# Design review: a three-helix minibinder on a STAS/SEC14 domain-containing protein

The binder covers a broad, mostly greasy face of the target, a STAS/SEC14 domain-containing protein from Reyranella sp. CPCC 100927. Target helices supply most of this face, lined with alanine, leucine, isoleucine and aromatic side chains. Strand edges and loops complete it, and acidic and arginine side chains sit among the nonpolar ones. The binder is a 63-residue minibinder with three helices. All structures and binding outcomes given here were computed; none was measured.

Target sequence: MPIKWSVDHNARLVRVLATGAPTTADYAEMIAAIQAEGTVGYRSIIVSRGLSNVPAGDFAAWAETAAARANTAVSGGQIALVPSSDAGREIGAYFIKRLRGRRPCAVFDNVADALAWLGLPPDTPTDPD

Starting binder sequence: MSEKEKAKKELYKAAFKLAKKLKKGKESEKEAKEFAKFIVKQFKKNGGKISNEAFASVVIFLR

In silico complex, binder last:
């Protein structure tokens, strides 16, 4: 599966691993599942590995869906992004710029730095199984 | 208009609309234009496609 996730209620942590070629439906399914588990205020770590490129139309459809559902969250939990590439880090940085001051979020080039920023032990599992 | 140029326009519009939804204020339009131009630049750098990293990043708005 191109998107795996887990919710750790003990650590109040959402783990996401995106690989290969996730579709808009894959992302939507994950969000709905995570919301259904009651994860308001949870920290999140989102790791990308070996992600493909997609046609621009697929992004446009997803962006329109996201724009229709977007709410500015002021008090959400920390979100750490660990992109798979320099391009991914640039993209993530632009998204985080939109959230600066509204939600604690940051981009990292490795999992260890992300865990430290989240205030989690360095041996915290980040693969969602 | 070519298929590639049409795709760029649609991508720009979608990225601009998303950015406008995420940040309000007087500079919001300028910043949304910069964001949309950056997304189109990624499309050009990647042979007429865009990295799936953009989808992963959008997750932060829906979490």
């Amino acid at each position: 599966m191109p998107i795996k996730w887990s919710v750790d209620h003990n650590a109040r942590l959402v783990r996401v691993l995106a690989t290969g070629a996730p579709t808009t439906a894959d992302y939507a399914e994950m969000i709905a599942a995570i919301q259904a588990e009651g994860t308001v205020g949870y920290r999140s770590i989102i790791v990308s590995r070996g992600l493909s490129n997609v046609p621009a139309g697929d992004f446009a459809a997803w962006a329109e869906t996201a724009a229709a559902r977007a709410n500015t969250a002021v008090s959400g939990g920390q979100i750490a992004l660990v992109p798979s590439s320099d391009a991914g880090r640039e993209i993530g940085a632009y998204f985080i710029k939109r959230l600066r001051g509204r939600r604690p979020c940051a981009v990292f080039d490795n999992v260890a730095d992300a865990l430290a920023w989240l205030g989690l032990p360095p041996d915290t599992p980040t693969d969602p199984d | 208009m070519s298929e590639k140029e049409k795709a760029k326009k649609e991508l720009y519009k979608a990225a601009f609309k998303l950015a406008k939804k995420l940040k309000k204020g007087k500079e919001s339009e300028k910043e949304a234009k910069e964001f949309a131009k950056f997304i189109v630049k990624q499309f050009k750098k990647n042979g007429g496609k865009i990295s799936n990293e953009a989808f992963a990043s959008v997750v932060i708005f829906l979490r």

In the starting model, binder helix 1 lay along target residues Ala56 to Ala67. Helix 2 met Phe59 and the stretch from Glu90 to Arg98. Helix 3 was the most buried, reaching Tyr27, Trp62, Phe95 and the loops around Leu51 and Ser84. Each step below changed the best design so far, called the reference.

## Step 1: V59L

Val59 sits in binder helix 3, where it packed on the target's Tyr27, Met30 and Ile46. The mutation kept the side chain nonpolar but made it larger.

Predicted affinity was essentially unchanged, and the reference stayed as it was. Leu59 held all three contacts and added the target's Ile31 and Trp62, while the neighbouring binder Ile60 lost its contact with Ile79. That trade may be why the extra bulk brought no net gain.

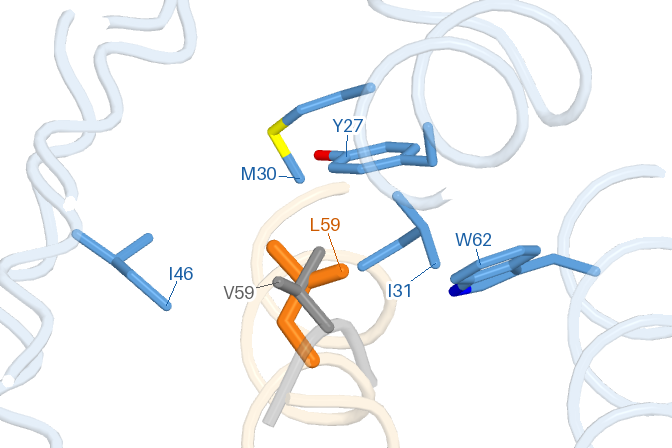
V59L, with the old side chain in gray, the new one in orange and target residues Tyr27, Met30, Ile31, Ile46 and Trp62 in blue. These views use one predicted model apiece and draw its polar contacts as dashes; the text follows the consensus of the predictions, so the two can differ.

## Step 2: F35M

Phe35, in binder helix 2, packed on the target's Tyr94 and Phe95. Methionine is also nonpolar, but flexible and not aromatic.

The model saw no real difference in predicted affinity, so the reference was kept. Met35 still covered Tyr94 and Phe95 and also touched the target's Arg98, while binder Glu31 lost its salt bridge with that arginine. An aromatic ring did not appear essential here, probably because methionine is greasy enough to cover the same patch.

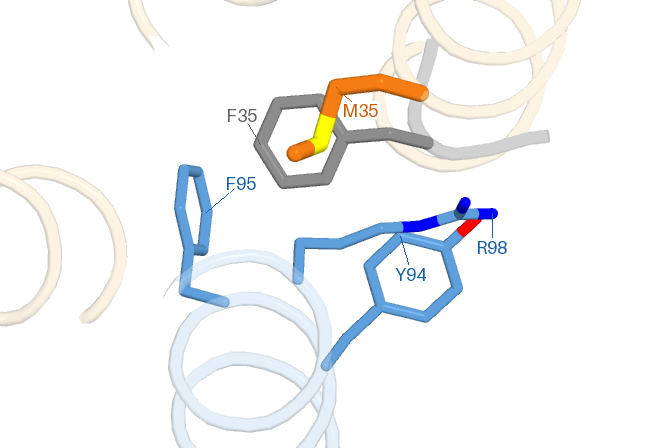
F35M beside target residues Tyr94, Phe95 and Arg98.

## Step 3: V58S

Val58, in binder helix 3, packed on the target's Trp62 and Phe95. Serine is smaller and polar.

Predicted affinity increased, and V58S was carried into the reference. Ser58 formed a hydrogen bond to Trp62 in place of the valine's nonpolar packing. With only one mutation made, the gain belongs to this position, and the new polar contact is a plausible reason for it.

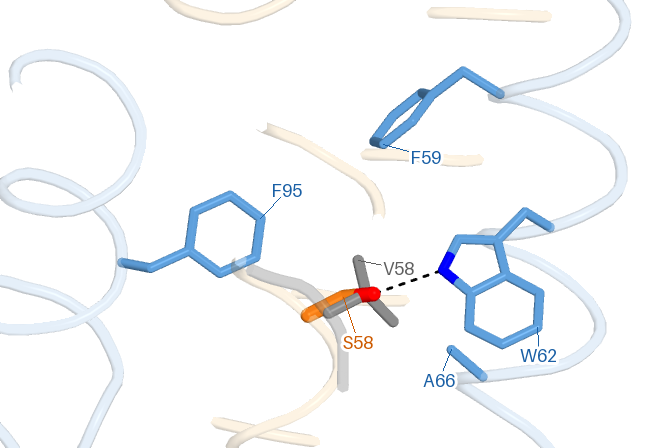
V58S beside target residues Phe59, Trp62, Ala66 and Phe95.

## Step 4: F35M/N52H

F35M returned, now on the Ser58 background, where Phe35 touched the target's Tyr94, Phe95 and Leu99. Its partner changed Asn52, at the start of binder helix 3. Asn52 hydrogen-bonded to Tyr27 and to the backbone of Pro22, and packed on Leu51 and Val54, all in the target.

This pair caused a large drop in predicted affinity and was dropped. His52 kept the bond to the Pro22 backbone and packed on more of the loop, but lost the one to Tyr27. Since F35M alone had been neutral on the earlier background, suspicion falls on the histidine, though the contacts do not account for so large a loss.

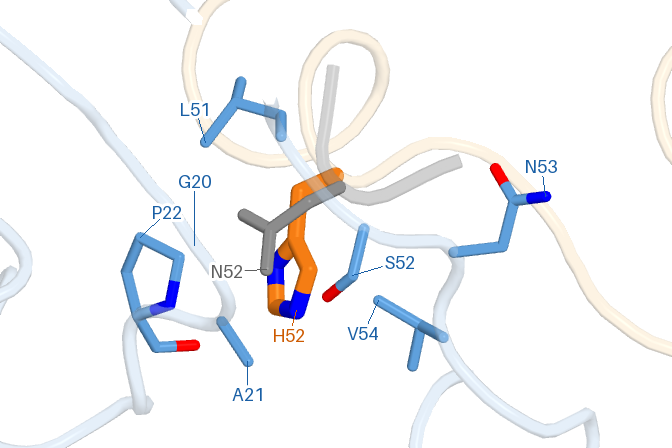
N52H beside the target loop from Gly20 to Pro22 and residues Leu51 to Val54.

## Step 5: E53D

Glu53, in binder helix 3, hydrogen-bonded to the target's Ser48 and Ser84, including the backbone of Ser84, and packed on Leu51, Pro83 and Gly88. Aspartate carries the same charge on a shorter side chain.

Predicted affinity barely moved, and the reference stood. Asp53 kept its hydrogen bonds to Ser84 but lost the one to Ser48, along with the packing on Leu51. Keeping the acid at Ser84 may have been enough to hold the design level.

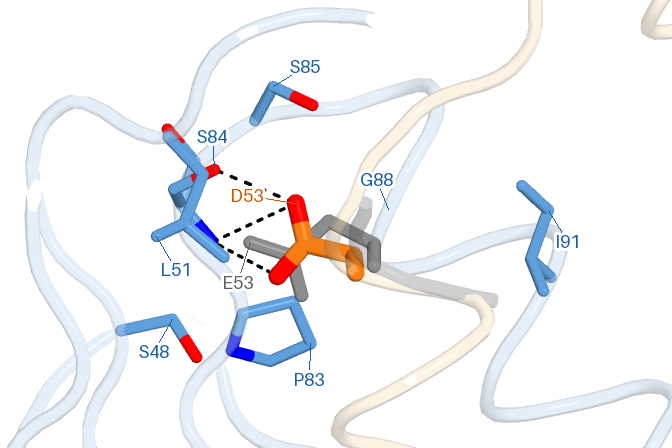
E53D beside target residues Ser48, Leu51, Pro83, Ser84, Ser85, Gly88 and Ile91.

## Step 6: K17Y/E31D

Lys17, in binder helix 1, formed a salt bridge with the target's Glu64. Glu31, in helix 2, formed another with the target's Arg98. The pair replaced the lysine with a neutral aromatic and shortened the acid.

Predicted affinity decreased, so neither mutation was kept. Tyr17 found no lasting contact on the target, and Asp31 met Arg98 only through a backbone hydrogen bond. Loss of the two charge pairings is a reasonable explanation, but the step cannot divide the cost between them.

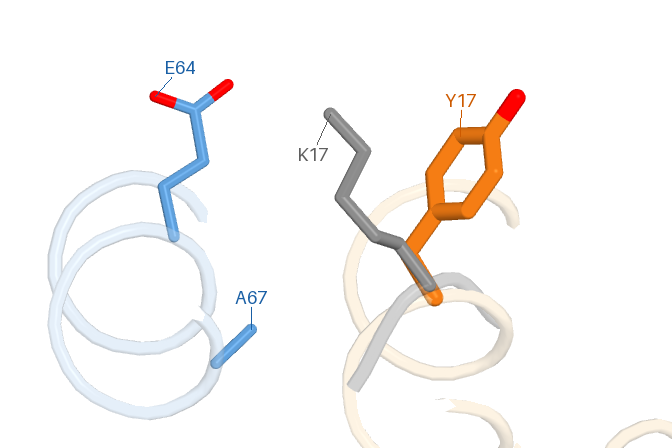
K17Y beside target residues Glu64 and Ala67.

## Step 7: F38W/F61E

Phe38, in binder helix 2, packed on the target's Glu90, Ile91 and Tyr94. Phe61, near the end of helix 3, packed on Phe95, Leu99, Arg100 and Arg103, also in the target. One mutation enlarged an aromatic; the other replaced an aromatic with an acid.

The outcome was a decrease in predicted affinity, and the reference was retained. Trp38 touched the same three residues as before, whereas Glu61 lost Phe95 and made only slight contacts around Leu99 and Arg100. A charged side chain is a poor substitute for a ring on a greasy patch, which makes F61E the likelier cause, though not a proven one.

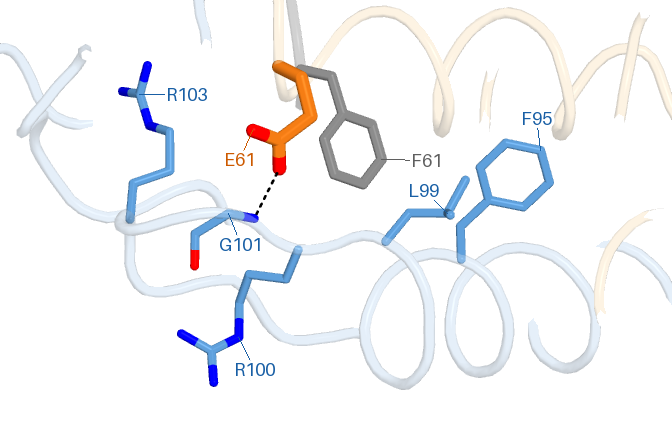
F61E beside target residues Phe95, Leu99, Arg100, Gly101 and Arg103.

## Step 8: A14L/E53R

Ala14, in binder helix 1, packed on the target's Ala60. Glu53 still had its hydrogen bonds to Ser48 and Ser84. The pair put a bulkier side chain at the first site and reversed the charge at the second.

Predicted affinity fell steeply, and the pair was rejected. The model could not place this binder reliably, so no new contacts can be described. Arginine cannot replace the acid's charge at position 53, but the added bulk at position 14 could equally be involved.

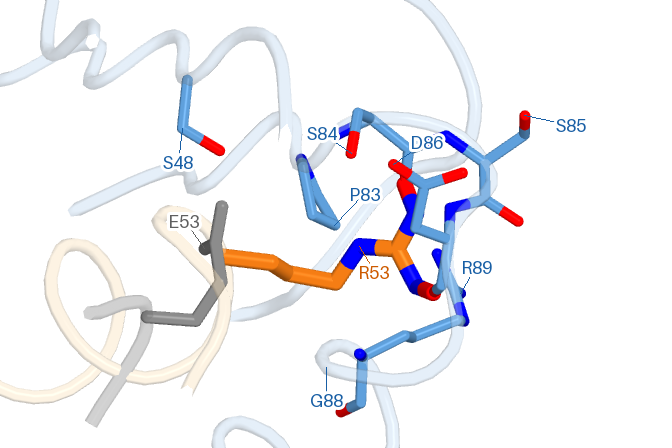
E53R beside target residues Ser48, Pro83, Ser84, Ser85, Asp86, Gly88 and Arg89.

## Step 9: E34K/N52F

Glu34, in binder helix 2, met the target through a backbone hydrogen bond to Tyr94. Asn52 again had its bonds to Tyr27 and the Pro22 backbone. The mutations brought a positive charge to position 34 and a large aromatic to position 52.

Predicted affinity went down, leaving the reference in place. Phe52 packed on the target's Pro22, Leu51, Val54 and Trp62 but made none of asparagine's hydrogen bonds, and binder Ser58 lost its bond to Trp62. Lys34 sat near Arg98, a like charge. Either change could have contributed.

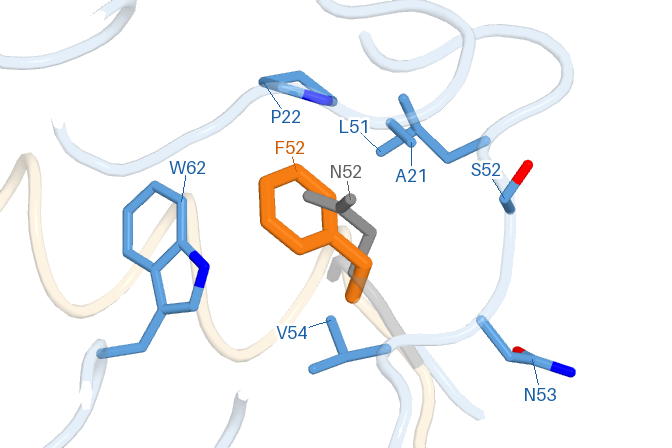
N52F beside target residues Ala21, Pro22, Leu51 to Val54 and Trp62.

## Step 10: L18M

Leu18, in the middle of binder helix 1, packed on the target's Ala63, Ala66 and Ala67. Methionine is a similarly sized nonpolar side chain.

On predicted affinity the two designs were level, and the reference did not change. Met18 kept Ala63, gave up Ala66 and Ala67, and reached Phe95 instead. One greasy contact seems to have made up for the others.

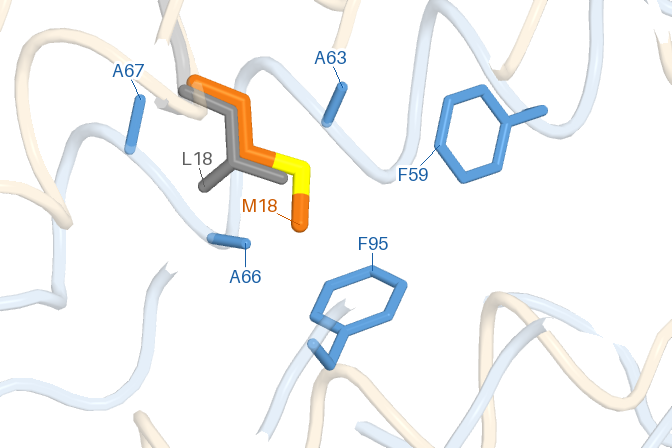
L18M beside target residues Phe59, Ala63, Ala66, Ala67 and Phe95.

## Step 11: L18P/S57A

Leu18 was changed again, this time to proline. Ser57, in binder helix 3, packed on the target's Phe95 and became the smaller, nonpolar alanine.

Predicted affinity declined, and both mutations were set aside. Pro18 kept Ala63 and Ala67 but lost Ala66, while Ala57 still packed on Phe95. Proline fits poorly inside a helix, so L18P is the more likely culprit, although the pair was not separated.

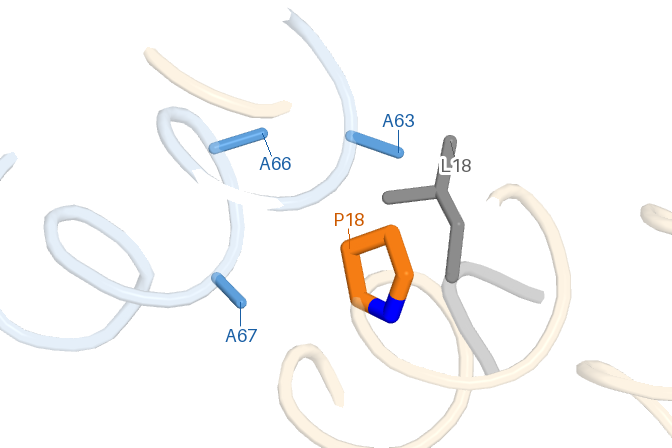
L18P beside target residues Ala63, Ala66 and Ala67.

## Step 12: E31V

Glu31, in binder helix 2, held its salt bridge with the target's Arg98. Valine is shorter and uncharged.

There was no meaningful change in predicted affinity, and the reference remained. Val31 only brushed Arg98 and Leu99. The salt bridge therefore seems to add little in this model, which shifts some suspicion for step 6 onto K17Y.

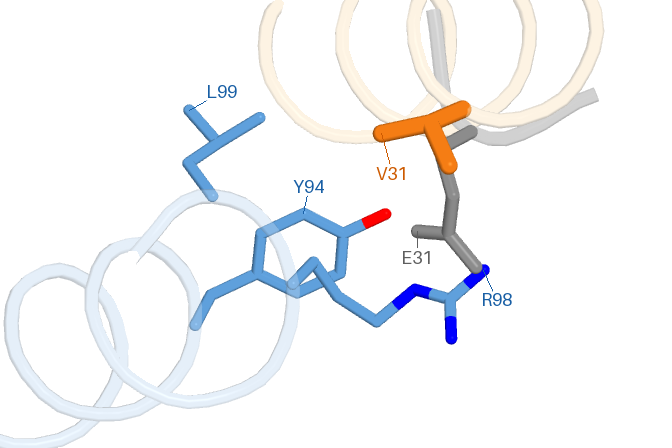
E31V beside target residues Tyr94, Arg98 and Leu99.

## Step 13: A54S/A56D

Both sites are in binder helix 3. Ala54 packed on the target's Phe59, and Ala56 on its Tyr27. The pair made both side chains polar, one of them charged.

Predicted affinity stayed where it was, as did the reference. Ser54 packed on Ile91 instead of Phe59. Asp56 gained a hydrogen bond to Tyr27, while binder Asn52 lost its own bonds to Tyr27 and the Pro22 backbone. These gains and losses may have cancelled out.

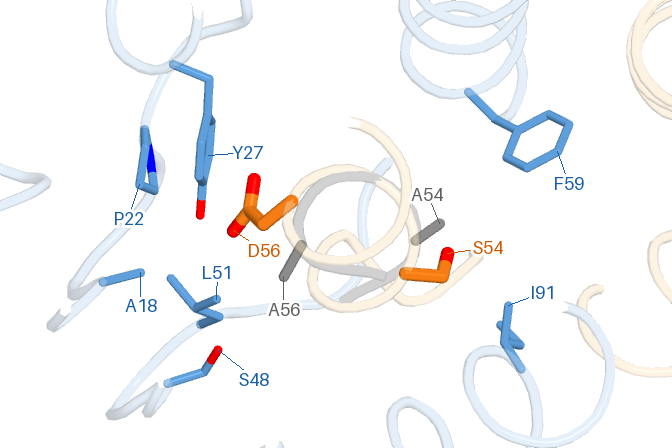
A56D and A54S beside target residues Ala18, Pro22, Tyr27, Ser48, Leu51, Phe59 and Ile91.

## Step 14: A19L/Q42H

Ala19, in binder helix 1, lightly touched the target's Leu99. Gln42, in helix 2, packed on Ile91 of the target. Leucine added greasy bulk, and histidine added a ring.

Predicted affinity dropped, and the reference was left alone. Yet Leu19 packed more firmly on Leu99, and His42 added contacts with Ala87 and Glu90. The only listed loss was binder Phe35's contact with Leu99, so the contacts do not explain the result.

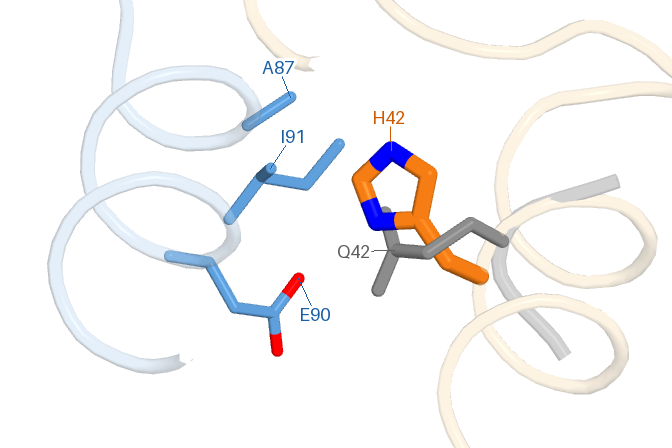
Q42H beside target residues Ala87, Glu90 and Ile91.

## Step 15: K21R/F43L

Lys21, in binder helix 1, packed on the target's Ala67. Phe43, in helix 2, packed on Ala56. The first mutation kept the positive charge; the second kept a nonpolar side chain without the ring.

The pair matched the reference in predicted affinity and was not carried forward. Arg21 added a hydrogen bond to the Ala67 backbone and a contact with Thr72, and Leu43 still packed on Ala56. Conserving charge and greasiness probably kept the design level.

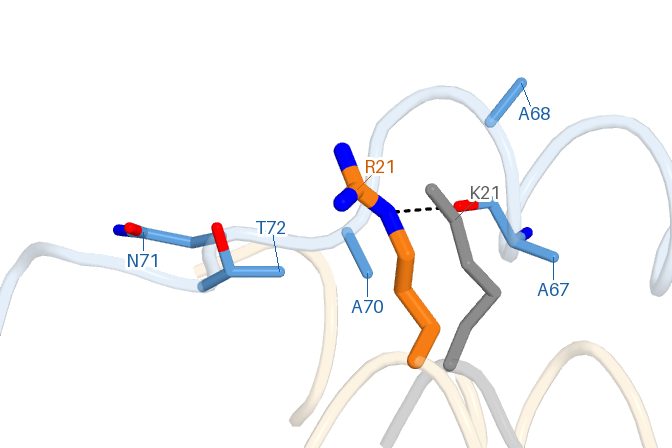
K21R beside target residues Ala67, Ala68, Ala70, Asn71 and Thr72.

## Step 16: N52Q/A56L

Asn52 had its bonds to the target's Tyr27 and Pro22 backbone, and Ala56 packed on Tyr27. Glutamine is a longer amide; leucine is a larger nonpolar side chain.

Predicted affinity rose, and both mutations joined the reference. Gln52 preserved asparagine's contacts, while Leu56 moved from Tyr27 to the target's Ala18, Ile46 and Leu51. The new greasy packing is the likelier source of the gain, though the two were never tested apart.

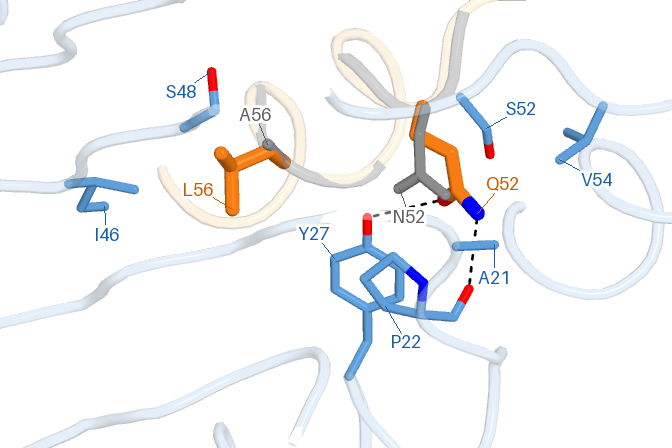
N52Q and A56L beside target residues Ala21, Pro22, Tyr27, Ile46, Ser48, Ser52 and Val54.

## Step 17: F38I/E53L

Phe38 packed on the target's Glu90, Ile91 and Tyr94, and Glu53 bonded to Ser48 and Ser84. The pair removed a ring from helix 2 and a charge from helix 3.

A severe loss of predicted affinity followed, and the reference was kept. Once more the binder could not be placed with confidence, so there are no new contacts to interpret. Leucine cannot make the acid's hydrogen bonds, but the loss of the ring may matter too.

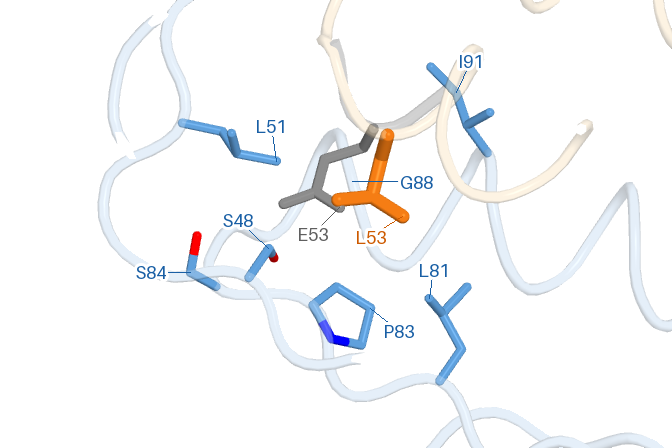
E53L beside target residues Ser48, Leu51, Leu81, Pro83, Ser84, Gly88 and Ile91.

## Step 18: S57A/R63L

S57A returned, at the site facing Phe95. Arg63, the binder's last residue, packed on the target's Val14 and Ile34 and hydrogen-bonded to Thr39 and Ser44, but lay close to the like-charged Arg103.

Predicted affinity increased greatly, and both mutations entered the reference. Ala57 still packed on Phe95. Leu63 kept Ile34, gave up the bonds to Thr39 and Ser44, and paired backbone to backbone with Val74 and Ser75. Relief from the nearby Arg103 charge may have helped, but the pair was not split.

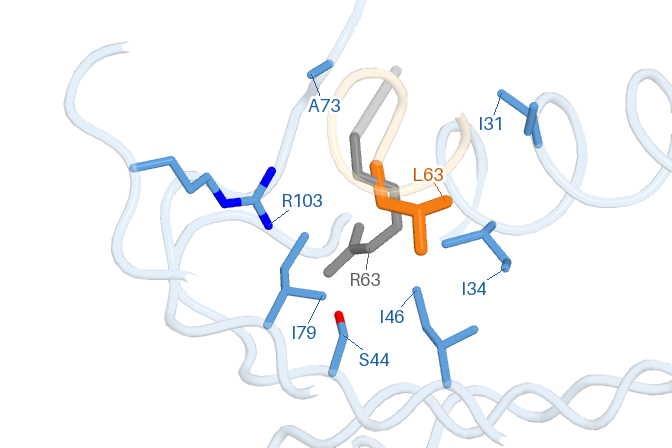
R63L beside target residues Ile31, Ile34, Ser44, Ile46, Ala73, Ile79 and Arg103.

## The final design and what this target wants

The last reference was the best design overall, with predicted affinity far above the start. It carried V58S, N52Q, A56L, S57A and R63L.

Final binder sequence: MSEKEKAKKELYKAAFKLAKKLKKGKESEKEAKEFAKFIVKQFKKNGGKISQEAFLASVIFLL

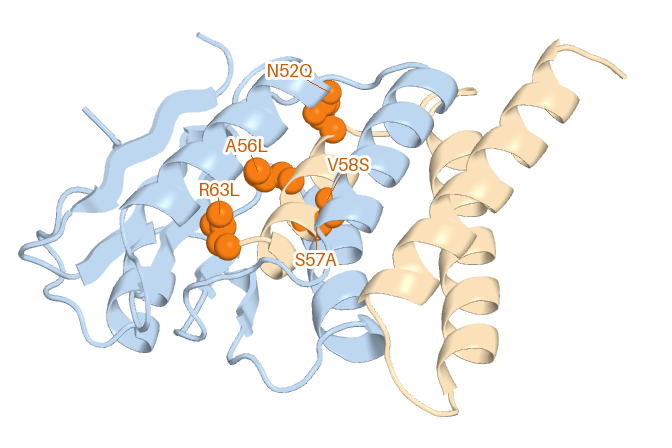
The whole final complex, with the target in pale blue, the binder in pale orange and the side chains that differ from the start as orange spheres.

The predictions favor a binder whose third helix does most of the work. At position 58, a small polar serine facing the target's Trp62 is the best-supported improvement, because it was tested alone. Position 56 favors leucine against Ala18, Ile46 and Leu51, and position 52 an amide that reaches Tyr27 and the Pro22 backbone; histidine and phenylalanine there appeared only in losing pairs. Position 53 favors an acid near Ser84: aspartate was tolerated, while arginine and leucine each featured in a steep loss. Leucine at position 63 and alanine at 57 came with the largest gain, but their shares are unknown.

Elsewhere, nonpolar character seems to matter more than exact shape. Methionine was tolerated at positions 18 and 35, and leucine at 59. The salt bridge from position 31 to Arg98 looks dispensable, while the one from Lys17 to Glu64 is safer kept. With less certainty, because each came in a pair, the predictions advise against proline at 18, a positive charge at 34 near Arg98, and an acid at 61 over Phe95 and Leu99.